# Nanobody mutations against a Legionella sensor kinase/response regulator

A tryptophan on one of the target's helices is the landmark of this binding site, with leucines, lysines and acidic loops nearby. The target is a sensory box histidine kinase/response regulator from Legionella, possibly just one domain of it, and the binder is a nanobody. Every structure and binding outcome here was computed, not measured.

Target sequence: MTAKLRILIVEDNAIAAKVLRNHCLKAGFAVDHATGAKAALKFLLQKHYRLILMDLGLADGDGRTLTQWIRGEKNLNQSTAIIVISAHMDETLKHACLAAGANEVLVKPVSRIILDKLLRDSQ

Starting nanobody: QVQLVESGGGLVQPRGSLRLSCAASGFTVDDALVSWYRQAPGKEREMVSTILPDSDEANYSDSVKGRFTISRDNAKNTVYLHMNSLKPEDTAVYYCNAYTRNSVPWGQGTQVTVSS

This is the structural model for those sequences.
């Protein structure tokens, strides 16, 4: 069997993370879950991901700064697709996330329709 | 206010040793991912070593594994790169970089020259 493509979920809320993880697993992806920015760094240094679902507000950091770090210097995930998920969004925040290197910004809660489309497009 | 200052570079003979220091201010090195990069003339900047926050876990590029050691001294808020068995290929400007809560600061670099 071919190895599954892998998604990293960066989310400190356990219930939200479980919902995202279950959708990704059902879509046929392997999943790692980081509860914050520091945990995400450890995963990103060790594994290549097809997609990163990145909560913007993390207890131990800012998803925008983590996005900037991923895009900065050569690494396993420098070009990995990053979808930022935010509880609040305005044009200033959206532009800042895209400037840091995010591919897209979504507002919480992410609908099942949107998530299913995202996962199909990541196949 | 967030700043990294490298020191300890210099001219060294092949097979020699050198210790680089990265002194941080404005944040605590234990809370940051701290990395050493280097750039030789005409080459892209490359990662040398990284030490993870809240741990002693470190990563090394293949070119330096077994020769270089990264360490952290929280009392001095400083990260070190201990370089042993130096080769002419190690000649480069060495940069310290940190991933902090709010920023990704860079130092200005310190020159390491290994005579051929």
């Amino acid at each position: 069997m071919t190895a599954k493509l892998r998604i990293l979920i960066v989310e400190d809320n356990a219930i939200a993370a479980k919902v995202l993880r279950n959708h990704c697993l059902k879509a046929g992806f392997a999943v790692d879950h980081a509860t914050g920015a520091k945990a995400a760094l450890k995963f990103l240094l060790q594994k290549h991901y097809r997609l990163i679902l990145m909560d913007l507000g993390l207890a131990d950091g800012d998803g925008r700064t983590l996005t900037q770090w991923i895009r900065g210097e050569k690494n396993l995930n420098q070009s990995t697709a990053i979808i930022v998920i935010s509880a609040h969004m305005d044009e200033t925040l959206k532009h800042a996330c895209l400037a840091a290197g995010a591919n897209e910004v979504l507002v919480k809660p992410v609908s099942r329709i949107i998530l299913d489309k995202l996962l199909r497009d990541s196949q | 206010q967030v700043q990294l200052v490298e020191s300890g570079g210099g001219l060294v003979q092949p097979r020699g040793s050198l210790r680089l220091s990265c002194a941080a201010s404005g944040f605590t090195v234990d809370d940051a991912l701290v990395s050493w990069y280097r750039q030789a003339p005409g080459k892209e900047r490359e990662m040398v070593s990284t030490i993870l926050p809240d741990s002693d876990e470190a990563n090394y590029s293949d070119s330096v594994k077994g020769r270089f050691t990264i360490s952290r001294d929280n009392a001095k808020n400083t990260v070190y790169l201990h370089m042993n068995s130096l080769k002419p290929e190690d000649t480069a400007v060495y940069y310290c970089n940190a991933y902090t809560r709010n920023s990704v600061p860079w130092g200005q670099g310190t020159q390491v020259t290994v005579s051929s």

Numbering is sequential along each chain and follows no antibody scheme. In the starting model, the binder's CDR3 lay against the target's Trp69, Leu41, Thr65 and Leu66. CDR1 and CDR2 reached the helix bearing Lys38, Lys42 and Leu45, while the framework met the target's Glu73. Each trial made one mutation in the incumbent, the best design up to that point.

## Trial 1: asparagine 59 to phenylalanine

With asparagine 59 changed to phenylalanine, the binder was predicted to hold the target more loosely. This CDR2 asparagine had only grazed the target's Leu45, whereas the ring packed against Leu45 and Gln46. Elsewhere, however, the binder's Asp31 lost its salt bridge to Lys38, Asp54 its packing on Lys38, and Leu52 its packing on Leu45. Those losses apparently outweighed the local gain.

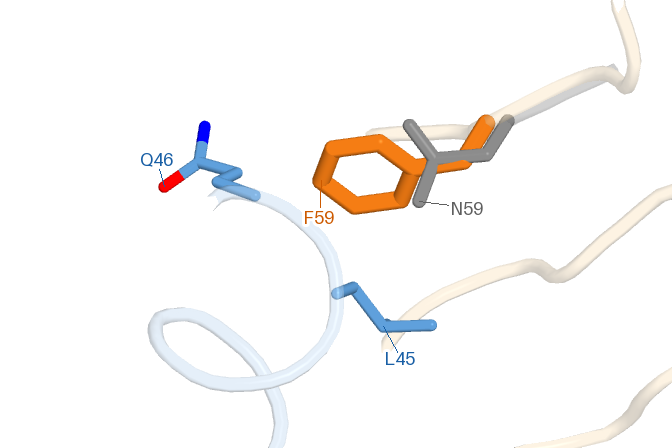
Asparagine 59 to phenylalanine beside the target's Leu45 and Gln46, with the old side chain gray, the new one orange and target residues blue. Each close-up shows one of several predicted models, with close polar atoms joined by dashes; the description keeps to bonds found in a majority of the models.

## Trial 2: valine 104 to arginine

Carrying valine 104 to arginine, the binder was expected to bind far worse than the incumbent. The CDR3 valine had rested on the target's Trp69, and the variant could not be placed with confidence. A long, charged side chain was probably a poor substitute for a compact hydrophobic one against the indole ring.

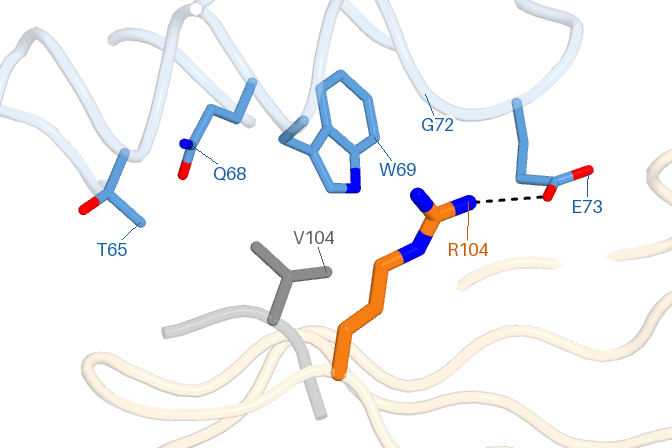
Valine 104 to arginine, with the target's Thr65, Gln68, Trp69 and Glu73.

## Trial 3: asparagine 102 to glycine

The complex with the asparagine 102 to glycine variant was modelled as about as tight as the incumbent's. Either residue at this CDR3 position just brushed the target's Thr65, suggesting that the asparagine side chain contributed little.

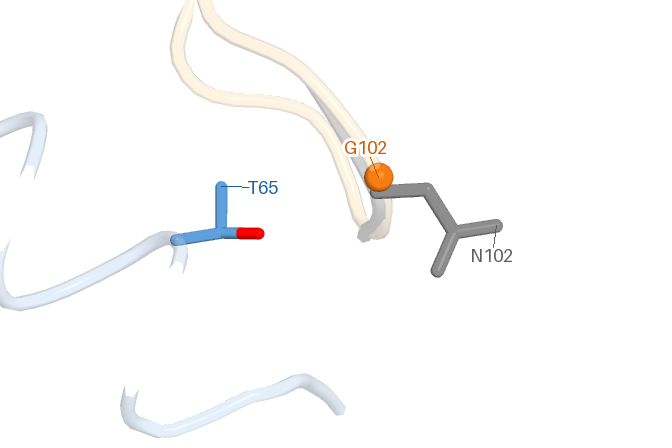
Asparagine 102 to glycine near the target's Thr65.

## Trial 4: aspartate 54 to valine

For aspartate 54 to valine, the prediction was a large loss of affinity. The CDR2 aspartate had packed against the target's Lys38 and formed a salt bridge with it. No reliable pose emerged for the variant, plausibly because valine cannot pair with the lysine's charge.

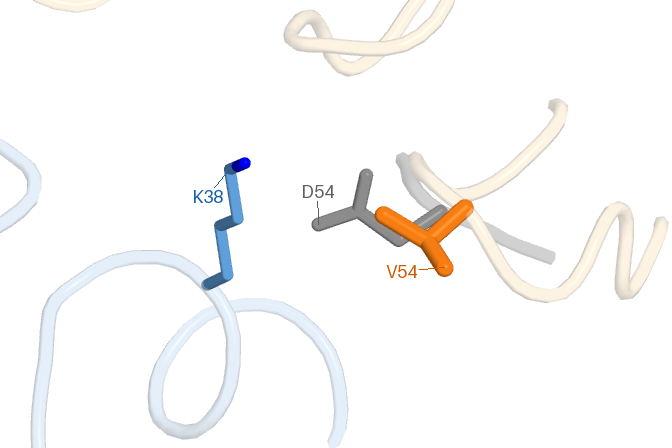
Aspartate 54 to valine, laid onto the earlier design's pose beside the target's Lys38.

## Trial 5: valine 104 to serine

Changing valine 104 to serine gave much looser predicted binding. The valine's packing on the target's Trp69 gave way to an uncertain binding mode. Since small, polar serine fared as badly as large, charged arginine, the likely common cause was the loss of a hydrophobic partner for the tryptophan.

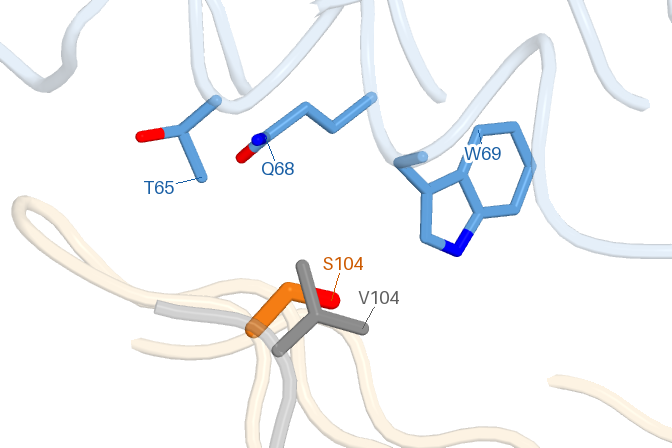
Valine 104 to serine, with the target's Thr65, Gln68 and Trp69.

## Trial 6: leucine 52 to tyrosine

With leucine 52 changed to tyrosine, the binder was computed to bind far worse than the incumbent. This CDR2 leucine had lain against the target's Lys42 and Leu45, and the variant found no convincing placement. A rigid, bulkier ring may not have fitted so close to the helix.

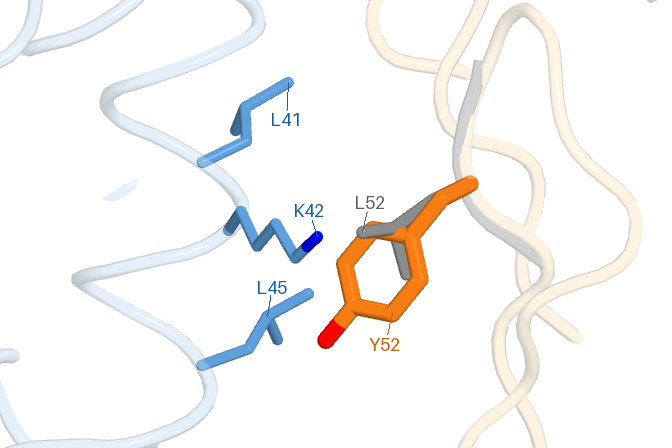
Leucine 52 to tyrosine, laid onto the earlier design's pose, with the target's Leu41, Lys42 and Leu45.

## Trial 7: aspartate 31 to tryptophan

The aspartate 31 to tryptophan variant formed a much weaker predicted complex. The CDR1 aspartate had made a salt bridge with the target's Lys38, and with tryptophan there the model settled on no trustworthy pose. Bulk may have contributed, but together with trial 4 this suggested that Lys38 needed both its acidic partners.

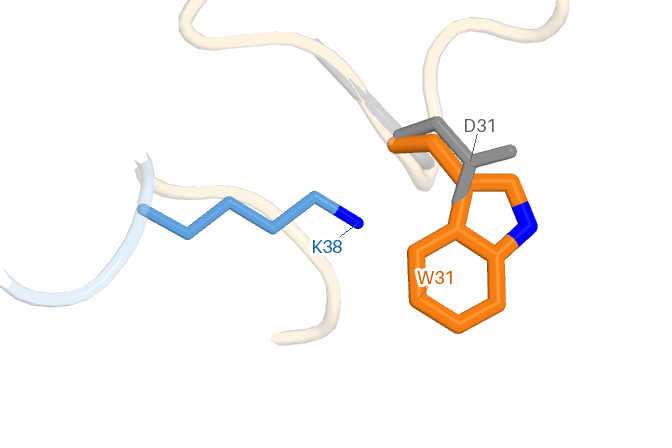
Aspartate 31 to tryptophan, laid onto the earlier design's pose beside the target's Lys38.

## Trial 8: arginine 101 to glutamate

For arginine 101 to glutamate, the computed outcome was a loss of affinity. The CDR3 arginine had hydrogen-bonded to the backbone of the target's Ala59 and packed against Asp60. Glutamate only skimmed Asp60, Gly61, Asp62 and Thr65. It gave up the arginine's contacts and brought negative charge to an acidic loop, which probably repelled it.

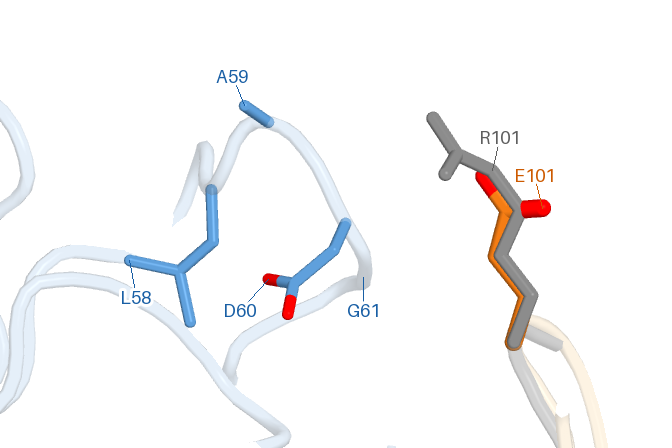
Arginine 101 to glutamate beside the target's Leu58, Ala59, Asp60 and Gly61.

## Trial 9: asparagine 59 to valine

Changing asparagine 59 to valine loosened predicted binding. Like the asparagine, valine made only glancing contact with the target's Leu45, while the binder's distant Val104 lost its packing on Trp69. Both hydrophobic replacements here thus cost contacts elsewhere, perhaps by shifting the pose, though the local contacts did not show why.

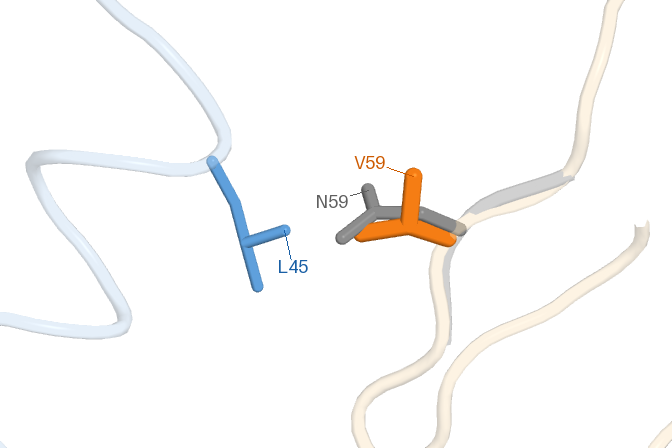
Asparagine 59 to valine near the target's Leu45.

## Trial 10: arginine 101 to tyrosine

Carrying arginine 101 to tyrosine, the binder was predicted to bind better than the incumbent. In place of the arginine's contacts with the target's Ala59 and Asp60, tyrosine packed against Ala37 and Lys38 and made a backbone-to-backbone hydrogen bond with Asp62. The ring probably suited the nonpolar surface of the alanine and the lysine's stem.

The binder's CDR2 contacts changed too. Pro53 gained packing on the target's Leu41, while Leu52 and Asp54 lost their packing on Lys42 and Lys38 respectively, and Glu57 lost its salt bridge to Lys42. This variant became the incumbent.

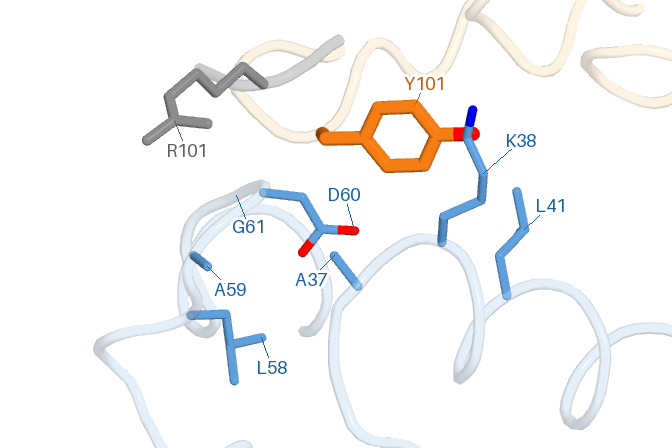
Arginine 101 to tyrosine, with the target's Ala37, Lys38, Leu41 and the loop from Leu58 to Gly61.

## Trial 11: serine 103 to arginine

The complex with the serine 103 to arginine variant was modelled as far less tight than the incumbent's. The CDR3 serine had scarcely touched the target's Thr65, yet the variant had no dependable pose. So light a contact did not explain the drop, although arginine may have crowded the interface or disturbed the loop.

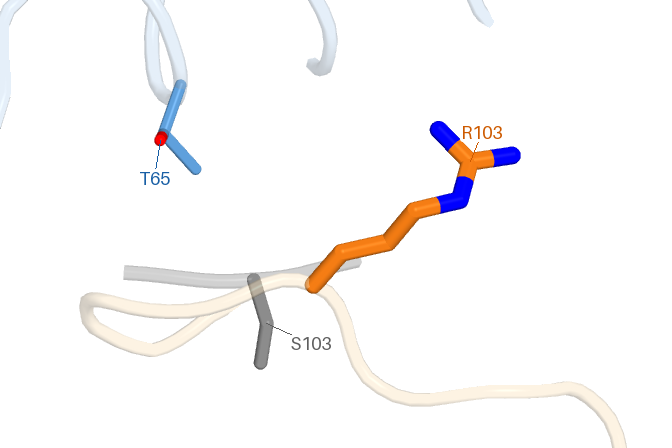
Serine 103 to arginine near the target's Thr65.

## Trial 12: tyrosine 99 to glutamine

For tyrosine 99 to glutamine, the prediction was a steep fall in affinity. This CDR3 tyrosine had packed against the target's Leu41, Thr65, Leu66 and Trp69, spanning two helices. The variant could not be positioned reliably, presumably because a flexible, polar amide could not fill that largely hydrophobic pocket.

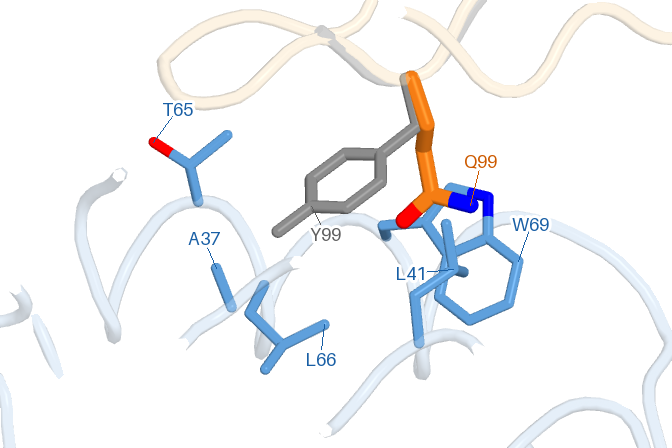
Tyrosine 99 to glutamine, laid onto the earlier design's pose, with the target's Ala37, Leu41, Thr65, Leu66 and Trp69.

## Trial 13: tyrosine 101 to proline

With tyrosine 101 changed to proline, the binder was expected to hold the target more loosely. A backbone hydrogen bond involving the target's Thr65 replaced the packing on Ala37 and Lys38 and the bond to Asp62. The binder's Leu52 and Asp54 regained their packing on Lys42 and Lys38, and Tyr99 reached Ala37, while Pro53 left Leu41. The gains apparently could not make up for the missing aromatic ring and its contacts.

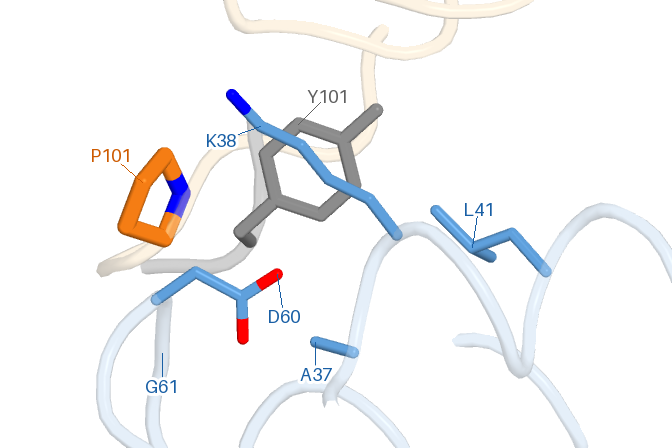
Tyrosine 101 to proline, with the target's Ala37, Lys38, Leu41, Asp60 and Gly61.

## Trial 14: asparagine 102 to lysine

Carrying asparagine 102 to lysine, the binder was computed to bind better than the incumbent. The asparagine had lightly touched the target's Gly61, Asp62 and Thr65, and lysine was similarly light on Asp60, Gly61 and Thr65. These contacts did not account for the gain. Attraction to the acidic loop was a possible cause, consistent with uncharged glycine making no difference earlier. The mutation was carried forward alongside Tyr101.

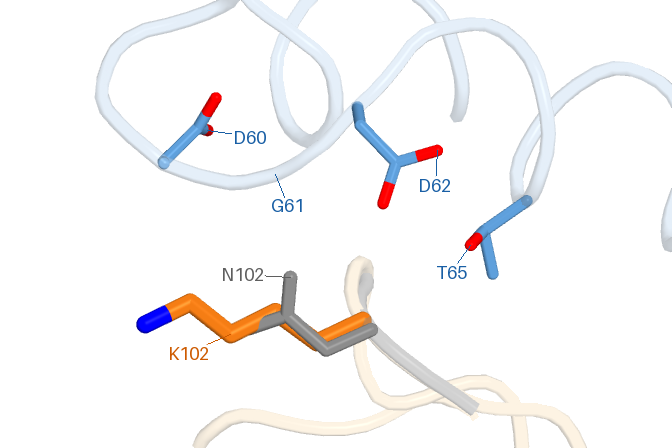
Asparagine 102 to lysine, with the target's Asp60, Gly61, Asp62 and Thr65.

## Trial 15: tyrosine 99 to methionine

The tyrosine 99 to methionine variant made a far weaker predicted complex than the incumbent. The tyrosine had been seated among the target's Leu41, Thr65, Leu66 and Trp69, and again its replacement left the pose unresolved. Methionine fared as poorly as glutamine despite being hydrophobic, so the pocket seemed to need the ring's size and shape.

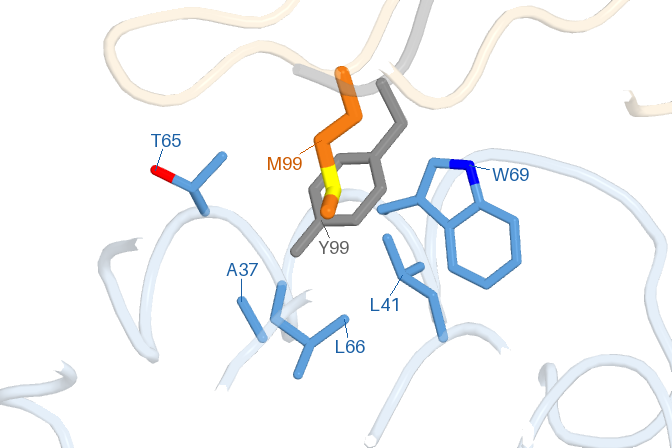
Tyrosine 99 to methionine, with the target's Ala37, Leu41, Thr65, Leu66 and Trp69.

## Trial 16: valine 104 to isoleucine

For valine 104 to isoleucine, the predicted outcome was a gain of affinity. Isoleucine kept the valine's packing on the target's Trp69 and extended it to Thr65 and Gln68. Unlike arginine or serine, it preserved the branched, hydrophobic character, and its extra carbon probably filled spare room along the helix. This variant became the incumbent.

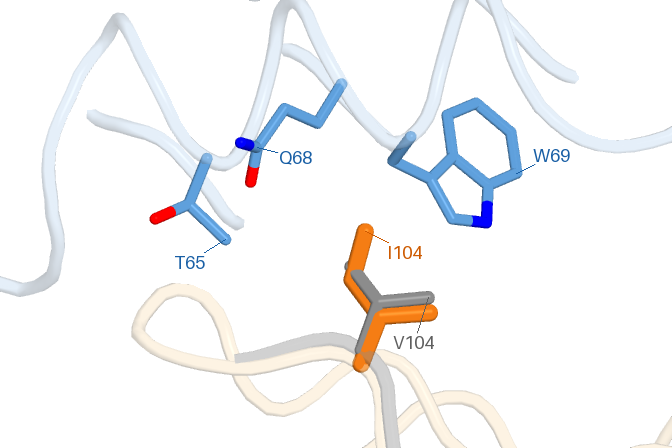
Valine 104 to isoleucine, with the target's Thr65, Gln68 and Trp69.

## The resulting design

The best design combined arginine 101 to tyrosine, asparagine 102 to lysine and valine 104 to isoleucine, all in CDR3. It was predicted to bind far better than the starting nanobody, with a confidently modelled interface. In that model, the binder's Tyr101 also reached the target's Leu41, and Lys102 packed against Gly61.

Final sequence: QVQLVESGGGLVQPRGSLRLSCAASGFTVDDALVSWYRQAPGKEREMVSTILPDSDEANYSDSVKGRFTISRDNAKNTVYLHMNSLKPEDTAVYYCNAYTYKSIPWGQGTQVTVSS

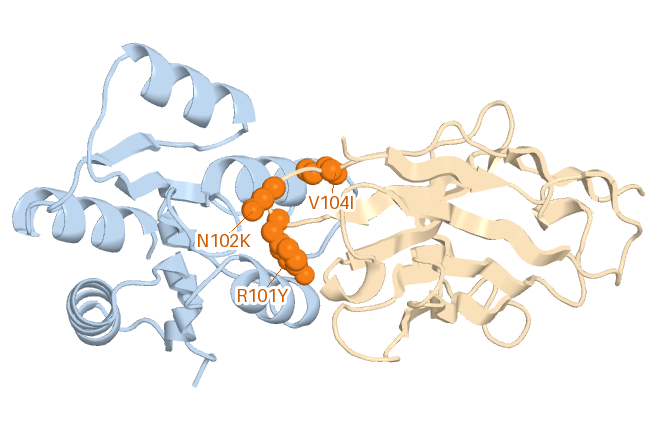
The whole final complex, with the target pale blue, the binder pale orange and the side chains that differ from the start as orange spheres.

## What the predictions favor against this target

The predictions favored a hydrophobic core flanked by matched charges. On the binder, that meant tyrosine at 99 in the pocket of the target's Leu41, Thr65, Leu66 and Trp69, a branched hydrophobic residue at 104 against Trp69, preferably isoleucine, and tyrosine at 101 over Ala37 and Lys38. They also favored aspartates at 31 and 54 to pair with the target's Lys38, and lysine at 102 beside its acidic loop.

The binder's Leu33 packed on the target's Leu41 and Trp69 in the final model. Its framework residues Tyr37, Arg45 and Trp106 met the target's Glu73, with Arg45 forming a salt bridge. None of these positions was varied, so their importance remained untested.

The predictions argued against removing the binder's ring at 99 or either aspartate, and against polar or charged residues at 104, glutamate or proline at 101, and hydrophobic residues at 59. Tyrosine at 52 and arginine at 103 were also strongly disfavored, and the latter showed that a lightly contacting position is not necessarily free to take a larger side chain.